Engineer: The target is a putative transcriptional regulator from Chromatiaceae: MKPTYRLVRLAEGMGRTGLGRSAFYAAISDGFLPKPVKLGRASAWPEHELDSVVAAMIRGDSPELLRDLVRRLHAERAHCGRDIAMPG

The starting design is a 77-residue minibinder: MSSAAEIILRRVLRRLRRLEALVRRRGSMSESERRSMLIWIEWMRERAEEAARRGDTAELRRIMRFVERLLRDFEEQ

A model of the two together, with the target as the first chain:
């Protein structure tokens, strides 16, 4: 069974992170939260990406580790819903 | 720890304590929102203490700006 993906809008994203609007976007700019997916004029965030960041913060991950996580989450978007075979 | 980093750390920690007090007393905040904000506050405290230990005043100032944005957002609600 493939995992189910859910996108959340700004208000839910703010609620999940506890951040107000200004801080939410500042966290994105600082590399601590993933950038939105654009759906026309709308912005949305993959639920699992926001949850991964919160989990990393609960673990006490350093800023560098958190930025690394966000970079990986962005890279994974290109392969969302696809199987990635190892060559060879 | 350098005295510049210590001074900035004290300012950051004072703002975090103020933010935490506001978060714990805001009756209109959902439990989920409160829990998430408290996670951010703890994370920032740890990061500020680590930055101060290595004398990283640039990182401390970045943390300060982020905390000030959180406080401003709370004051606008």
């Amino acid at each position: 069974m493939k995992p189910t993906y859910r996108l959340v809008r700004l208000a839910e994203g703010m609620g999940r992170t506890g951040l107000g609007r200004s801080a939410f976007y500042a966290a994105i700019s600082d590399g601590f939260l993933p950038k939105p997916v654009k759906l026309g004029r709308a912005s949305a965030w993959p639920e699992h990406e926001l949850d991964s960041v919160v989990a990393a913060m609960i673990r006490g991950d350093s800023p560098e580790l958190l930025r690394d996580l966000v970079r990986r989450l962005h890279a994974e978007r290109a392969h969302c819903g696809r199987d990635i075979a190892m060559p060879g | 720890m350098s005295s510049a980093a210590e001074i900035i750390l004290r300012r950051v920690l004072r703002r975090l304590r103020r933010l935490e007090a506001l978060v714990r007393r805001r009756g209109s905040m959902s439990e989920s929102e409160r829990r998430s904000m408290l996670i951010w506050i703890e994370w920032m405290r740890e990061r500020a203490e680590e930055a101060a230990r290595r004398g990283d005043t640039a990182e401390l100032r970045r943390i300060m700006r982020f905390v000030e944005r959180l406080l401003r957002d709370f004051e606008e609600q």

How does it sit?

Analyst: Every structure and binding outcome here is a computer prediction, not a measurement. The binder's second helix lays I39, W40 and W43 against a largely nonpolar target surface that includes L19, F32, I58 and M57. Its third helix sets F66, R69, L70 and D73 along the target's stretch from L19 to A27.

Engineer: In the first trial, is the E59I variant predicted to bind more weakly than the starting design, or more strongly?

Analyst: More weakly, by prediction. The binder's E59, on the third helix, only grazes the target's P63, and with isoleucine there is no reliable pose. So faint a contact doesn't explain the loss.

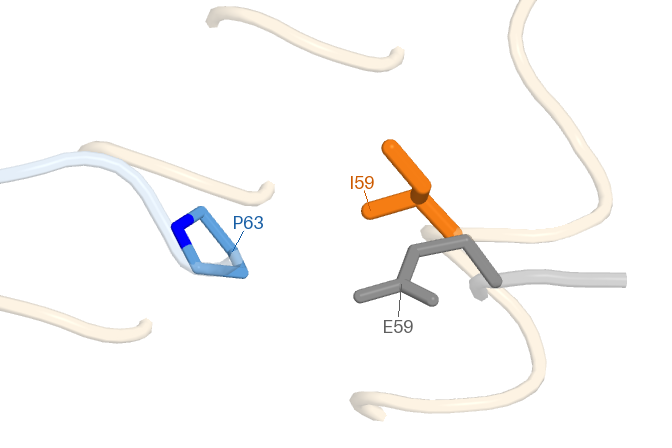
E59I beside the target's P63, with the old side chain gray, the new one orange and target residues blue. Throughout, dashed lines are the polar contacts of just the one model drawn; the description keeps to bonds found in a majority of the models.

Engineer: Before I order R69D with D73E, does the pair hurt predicted binding?

Analyst: Yes, predicted binding suffers. R69 rested on the target's A26, while D73 lay against G20 and S22 and hydrogen-bonded to the backbone of S22 and A23. The variant docks uncertainly, and either substitution could be responsible.

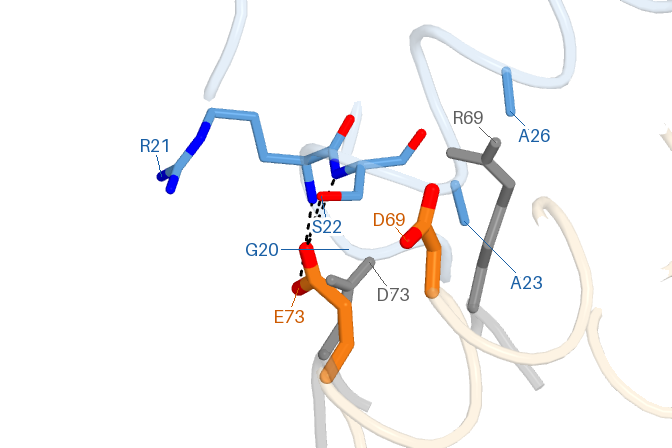
R69D and D73E near target residues G20 to A23 and A26.

Engineer: Following S36A and R69T, how does the binder compare?

Analyst: It is predicted to bind better, and becomes the best design so far. Position 36, on the second helix, gives up a hydrogen bond to the backbone of the target's R16 but still touches T17. The shorter T69 sits on the target's S22 and A23 instead of A26. The binder's W40 also stops leaning on T17, though their hydrogen bond remains. This trial can't divide the credit.

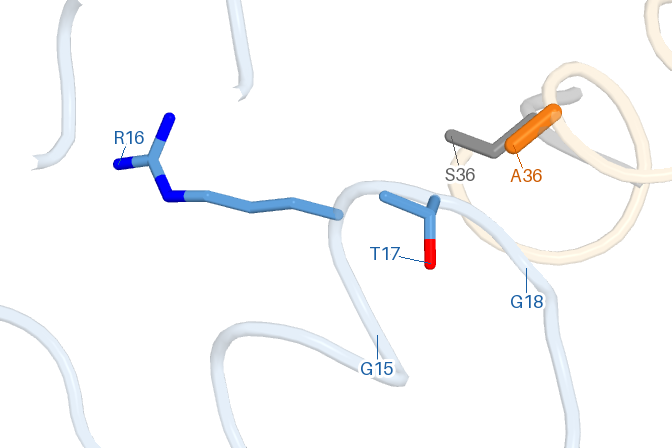
S36A beside target residues G15 to G18.

Engineer: What would you expect from D73N on that design?

Analyst: Expect much weaker binding. Asparagine is about the same size but uncharged, and the pose becomes unreliable. D73 meets the backbone of the target's S22 and A23 near the start of a helix, where exposed NH groups tend to welcome a carboxylate, so the charge probably matters.

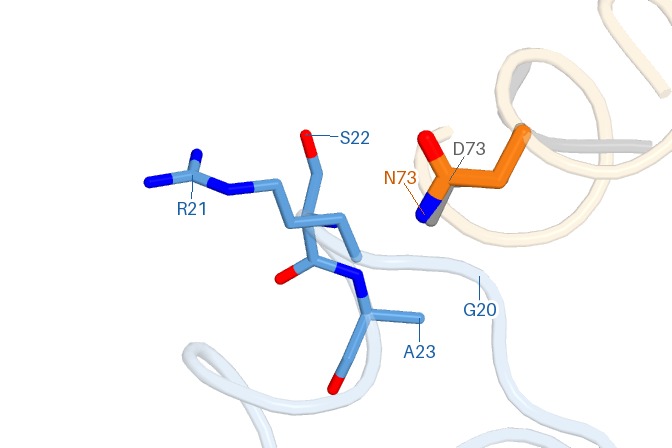
D73N, overlaid on the earlier pose, near target residues G20 to A23.

Engineer: Is the F66Y variant predicted to bind more weakly than the best design so far, or more strongly?

Analyst: Far more weakly, as modelled. F66 covers the target's A23, A26 and A27, and tyrosine leaves the docking unresolved. That patch of methyl groups may offer a hydroxyl neither room nor a partner.

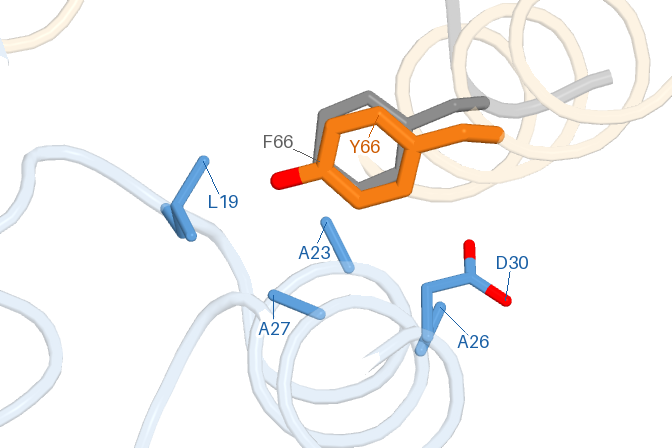
F66Y near the target's A23, A26 and A27.

Engineer: Is W40I expected to hurt binding?

Analyst: Yes, badly, by prediction. W40 hydrogen-bonds to the backbone of the target's T17 and nestles against L19 and M57. Isoleucine has neither the broad ring nor its NH donor, and no dependable pose emerges.

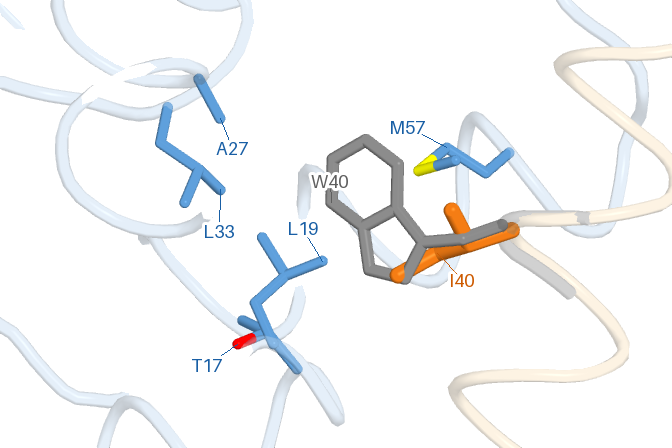
W40I, overlaid on the earlier pose, near the target's T17, L19 and M57.

Engineer: How does the binder compare after F66A?

Analyst: Its predicted binding is much worse, with no settled placement. A methyl group presumably can't reach across the three target alanines that the ring covered.

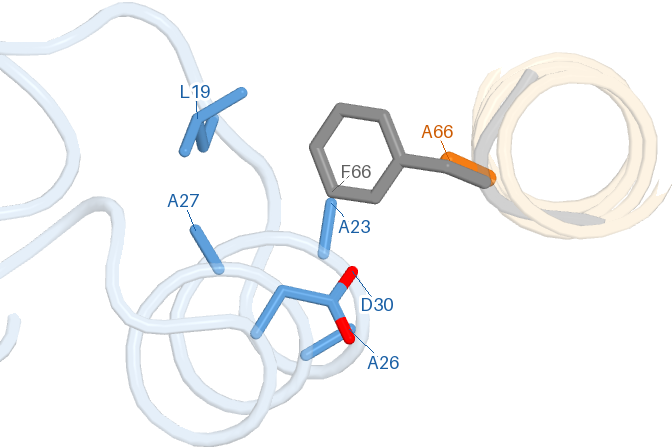
F66A, overlaid on the earlier pose, near the target's A23, A26 and A27.

Engineer: What would you expect from I39T together with D73N?

Analyst: Expect far weaker binding and an uncertain pose. Threonine puts a polar group where I39 met the target's nonpolar M57 and I58. But D73N alone already brings a large loss, so this says little about position 39.

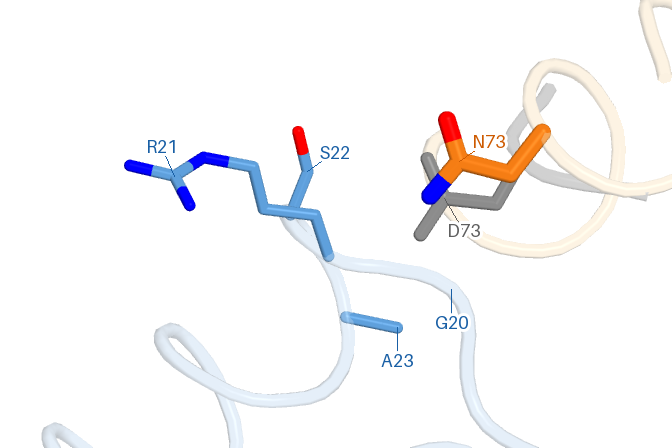
D73N near target residues G20 to A23.

Engineer: Would W40F make predicted binding weaker or stronger?

Analyst: Much weaker, most likely, and it doesn't dock convincingly. Phenylalanine is aromatic, but it is smaller and can't donate the hydrogen bond to the target's T17. Aromaticity alone seems insufficient.

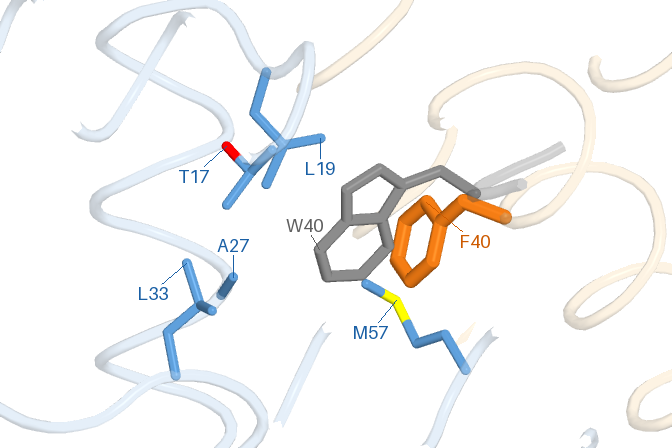
W40F near the target's T17, L19 and M57.

Engineer: Before I order D73R, does it hurt?

Analyst: Yes, predicted binding falls sharply, and the pose is left in doubt. A long, positive side chain is probably a poor match for the target backbone at S22 and A23, where the short, negative aspartate formed hydrogen bonds.

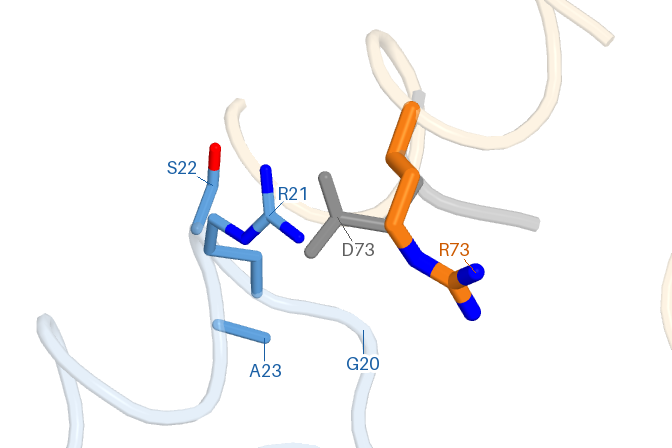
D73R near target residues G20 to A23.

Engineer: Following E46K, how does the binder compare?

Analyst: It is modelled to bind better, so K46 joins A36 and T69 in the best design so far. E46, on the second helix, only brushed the target's G60, and lysine makes no lasting contact. Elsewhere, the binder's D73 gains a hydrogen bond to the target's S22. The charge reversal may suit nearby acidic target residues such as D61 and E64, but the local contacts don't establish a cause.

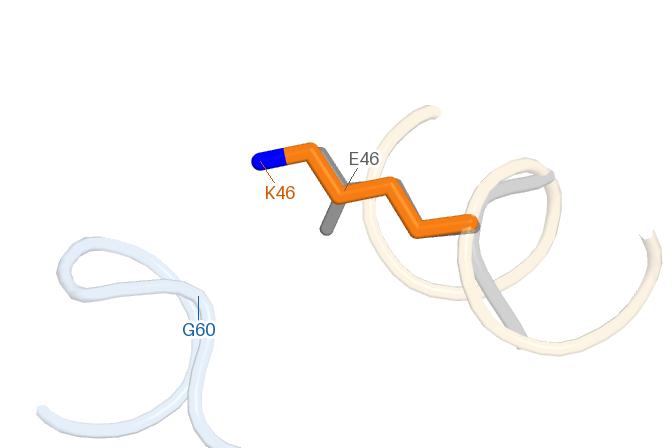
E46K beside the target's G60.

Engineer: What would you expect from going back to serine with A36S?

Analyst: Expect weaker binding, even though serine regains the hydrogen bond to the backbone of the target's R16 and still touches T17. Alanine's stronger preference for helices may be worth more than that bond. This suggests S36A contributed to the earlier gain.

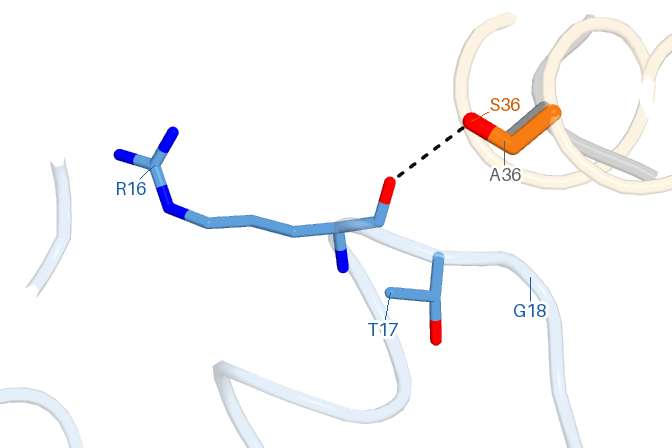
A36S beside the target's R16, T17 and G18.

Engineer: Would M37L with W40Y make modelled binding weaker or stronger?

Analyst: Far weaker, most likely, with no trustworthy pose. M37 only skimmed the target's T17 to L19, whereas W40 bonded to T17 and lay against L19, L33 and M57. Tyrosine's donor sits in a different place from tryptophan's, making it the likelier cause, though neither substitution is isolated.

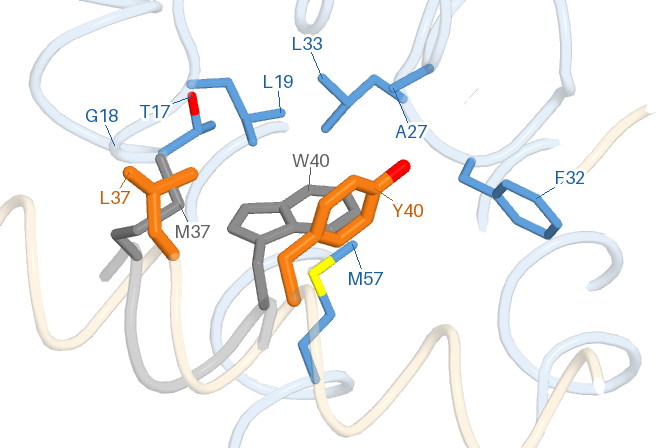
M37L and W40Y near target residues T17 to L19, L33 and M57.

Engineer: Is F66L with T69D expected to hurt binding?

Analyst: Yes, the predicted loss is large and the docking ambiguous. Leucine offers the target's alanine patch less flat surface, and aspartate puts a charge where T69 rested on S22 and A23. Either or both could matter.

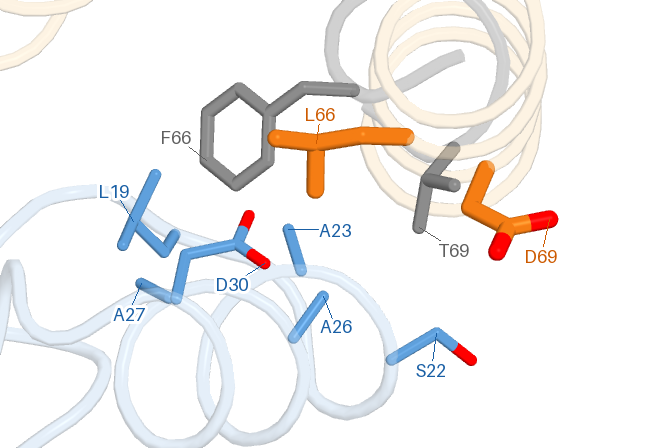
F66L and T69D near the target's S22, A23, A26 and A27.

Engineer: How does the binder compare after A36E?

Analyst: Its computed binding is much worse, and it finds no clear position. A36 sits against the target's T17, where a longer, charged side chain may not fit. With the serine result, this points toward something small and nonpolar.

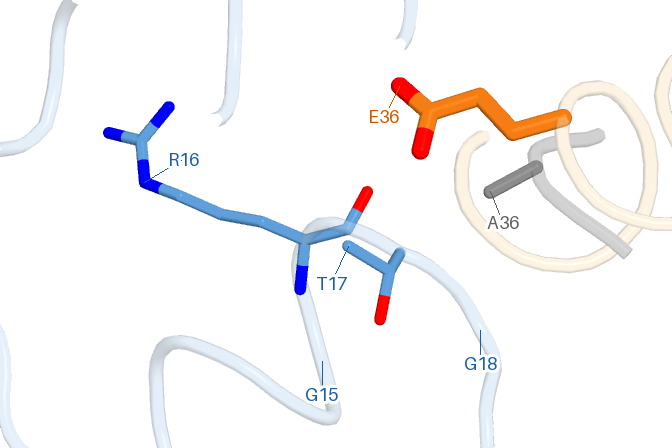
A36E, overlaid on the earlier pose, near target residues G15 to G18.

Engineer: What would you expect from F66M?

Analyst: Expect weaker binding. Methionine still reaches the target's A23, A26 and A27, and the binder's W40 picks up a contact with A27. A flexible chain probably covers the patch less well than a rigid, flat ring.

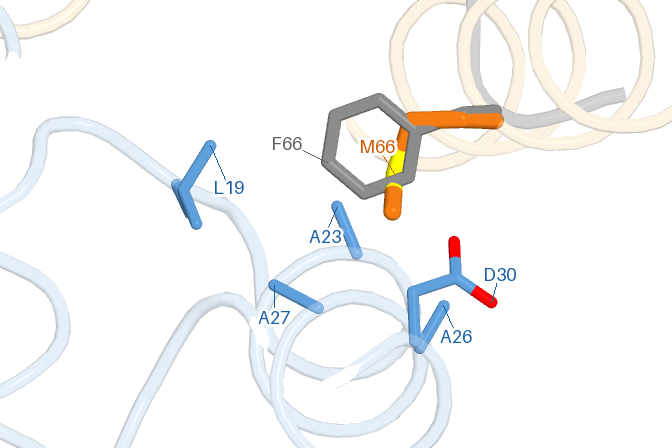
F66M near the target's A23, A26 and A27.

Engineer: With K46 now present, would W40F make predicted binding weaker or stronger?

Analyst: Much weaker again, most likely. This time it has a defined pose, in which phenylalanine keeps the target's L19 and M57 but loses L33 and the hydrogen bond to T17. Both reach and bonding appear to favor tryptophan.

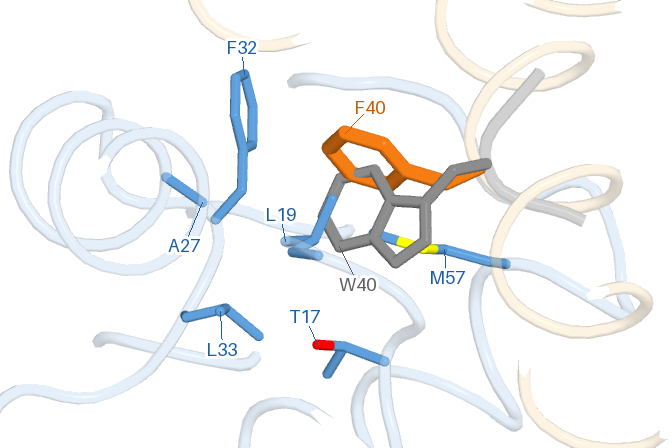
W40F among the target's T17, L19, L33 and M57.

Engineer: Before I order L70R, does it hurt?

Analyst: Yes, heavily, according to the prediction, and no firm pose remains. L70 leans on the target's A23 from the third helix, and arginine probably forces bulk and charge into a nonpolar contact.

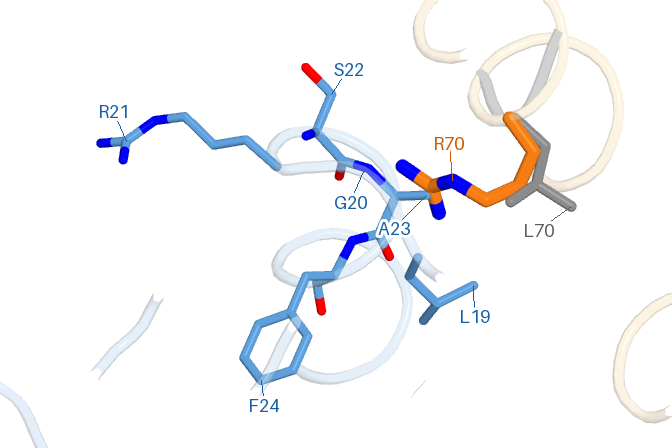
L70R, overlaid on the earlier pose, near target residues L19 to F24.

Engineer: Following W43I, how does the binder compare?

Analyst: It is predicted to bind far better, and I43 is kept. W43 touched the target's F32, M57, P63 and L66 and hydrogen-bonded to the backbone of D61. Isoleucine keeps only M57 and L66, but the binder's W40 and M44 now reach F32, and K46 reaches P63. Meanwhile the binder's E33 and A36 lose touch with G15 and T17, and D73 loses its bond to S22. The smaller side chain may let the second helix settle more snugly.

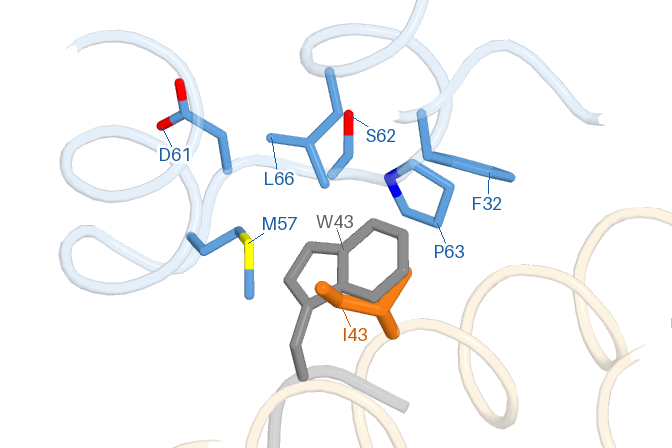
W43I among the target's F32, M57, D61, P63 and L66.

Engineer: Which design is best overall?

Analyst: The one carrying S36A, W43I, E46K and R69T, predicted to bind far better than the start, with a confidently modelled interface: MSSAAEIILRRVLRRLRRLEALVRRRGSMSESERRAMLIWIEIMRKRAEEAARRGDTAELRRIMRFVETLLRDFEEQ

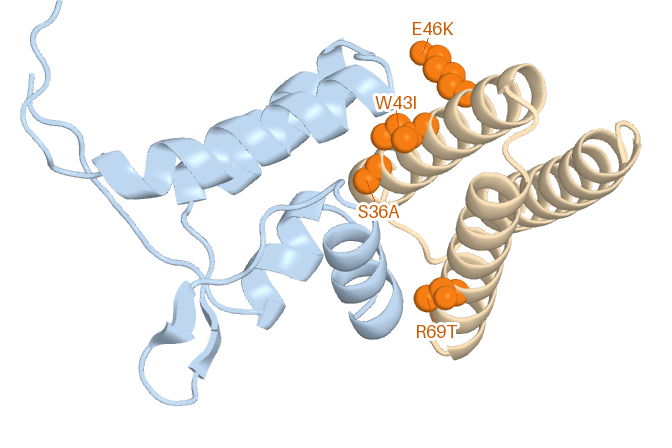
The final complex, with the target pale blue, the binder pale orange and side chains that differ from the start as orange spheres.

Engineer: What does this target want from a binder?

Analyst: The predictions favor tryptophan at binder position 40, bonded to the target's T17 backbone and surrounded by L19, F32, L33 and M57. Beside it they favor a compact, nonpolar isoleucine at 43 over a second tryptophan. On the third helix they favor phenylalanine at 66 over the target's alanines, leucine rather than arginine at 70, and aspartate at 73 against the A23 backbone.

Around that core, alanine suits 36 and lysine suits 46, while threonine at 69 is supported only as part of a pair. The final model also has salt bridges from the binder's R47 to the target's D30 and from the binder's E59 to the target's R67.

The predictions argue against shrinking W40 or F66, adding a hydroxyl at 66, removing the negative charge at 73, or putting glutamate at 36 or isoleucine at 59. They also caution against chasing hydrogen bonds, since positions 36 and 43 both do better after giving one up.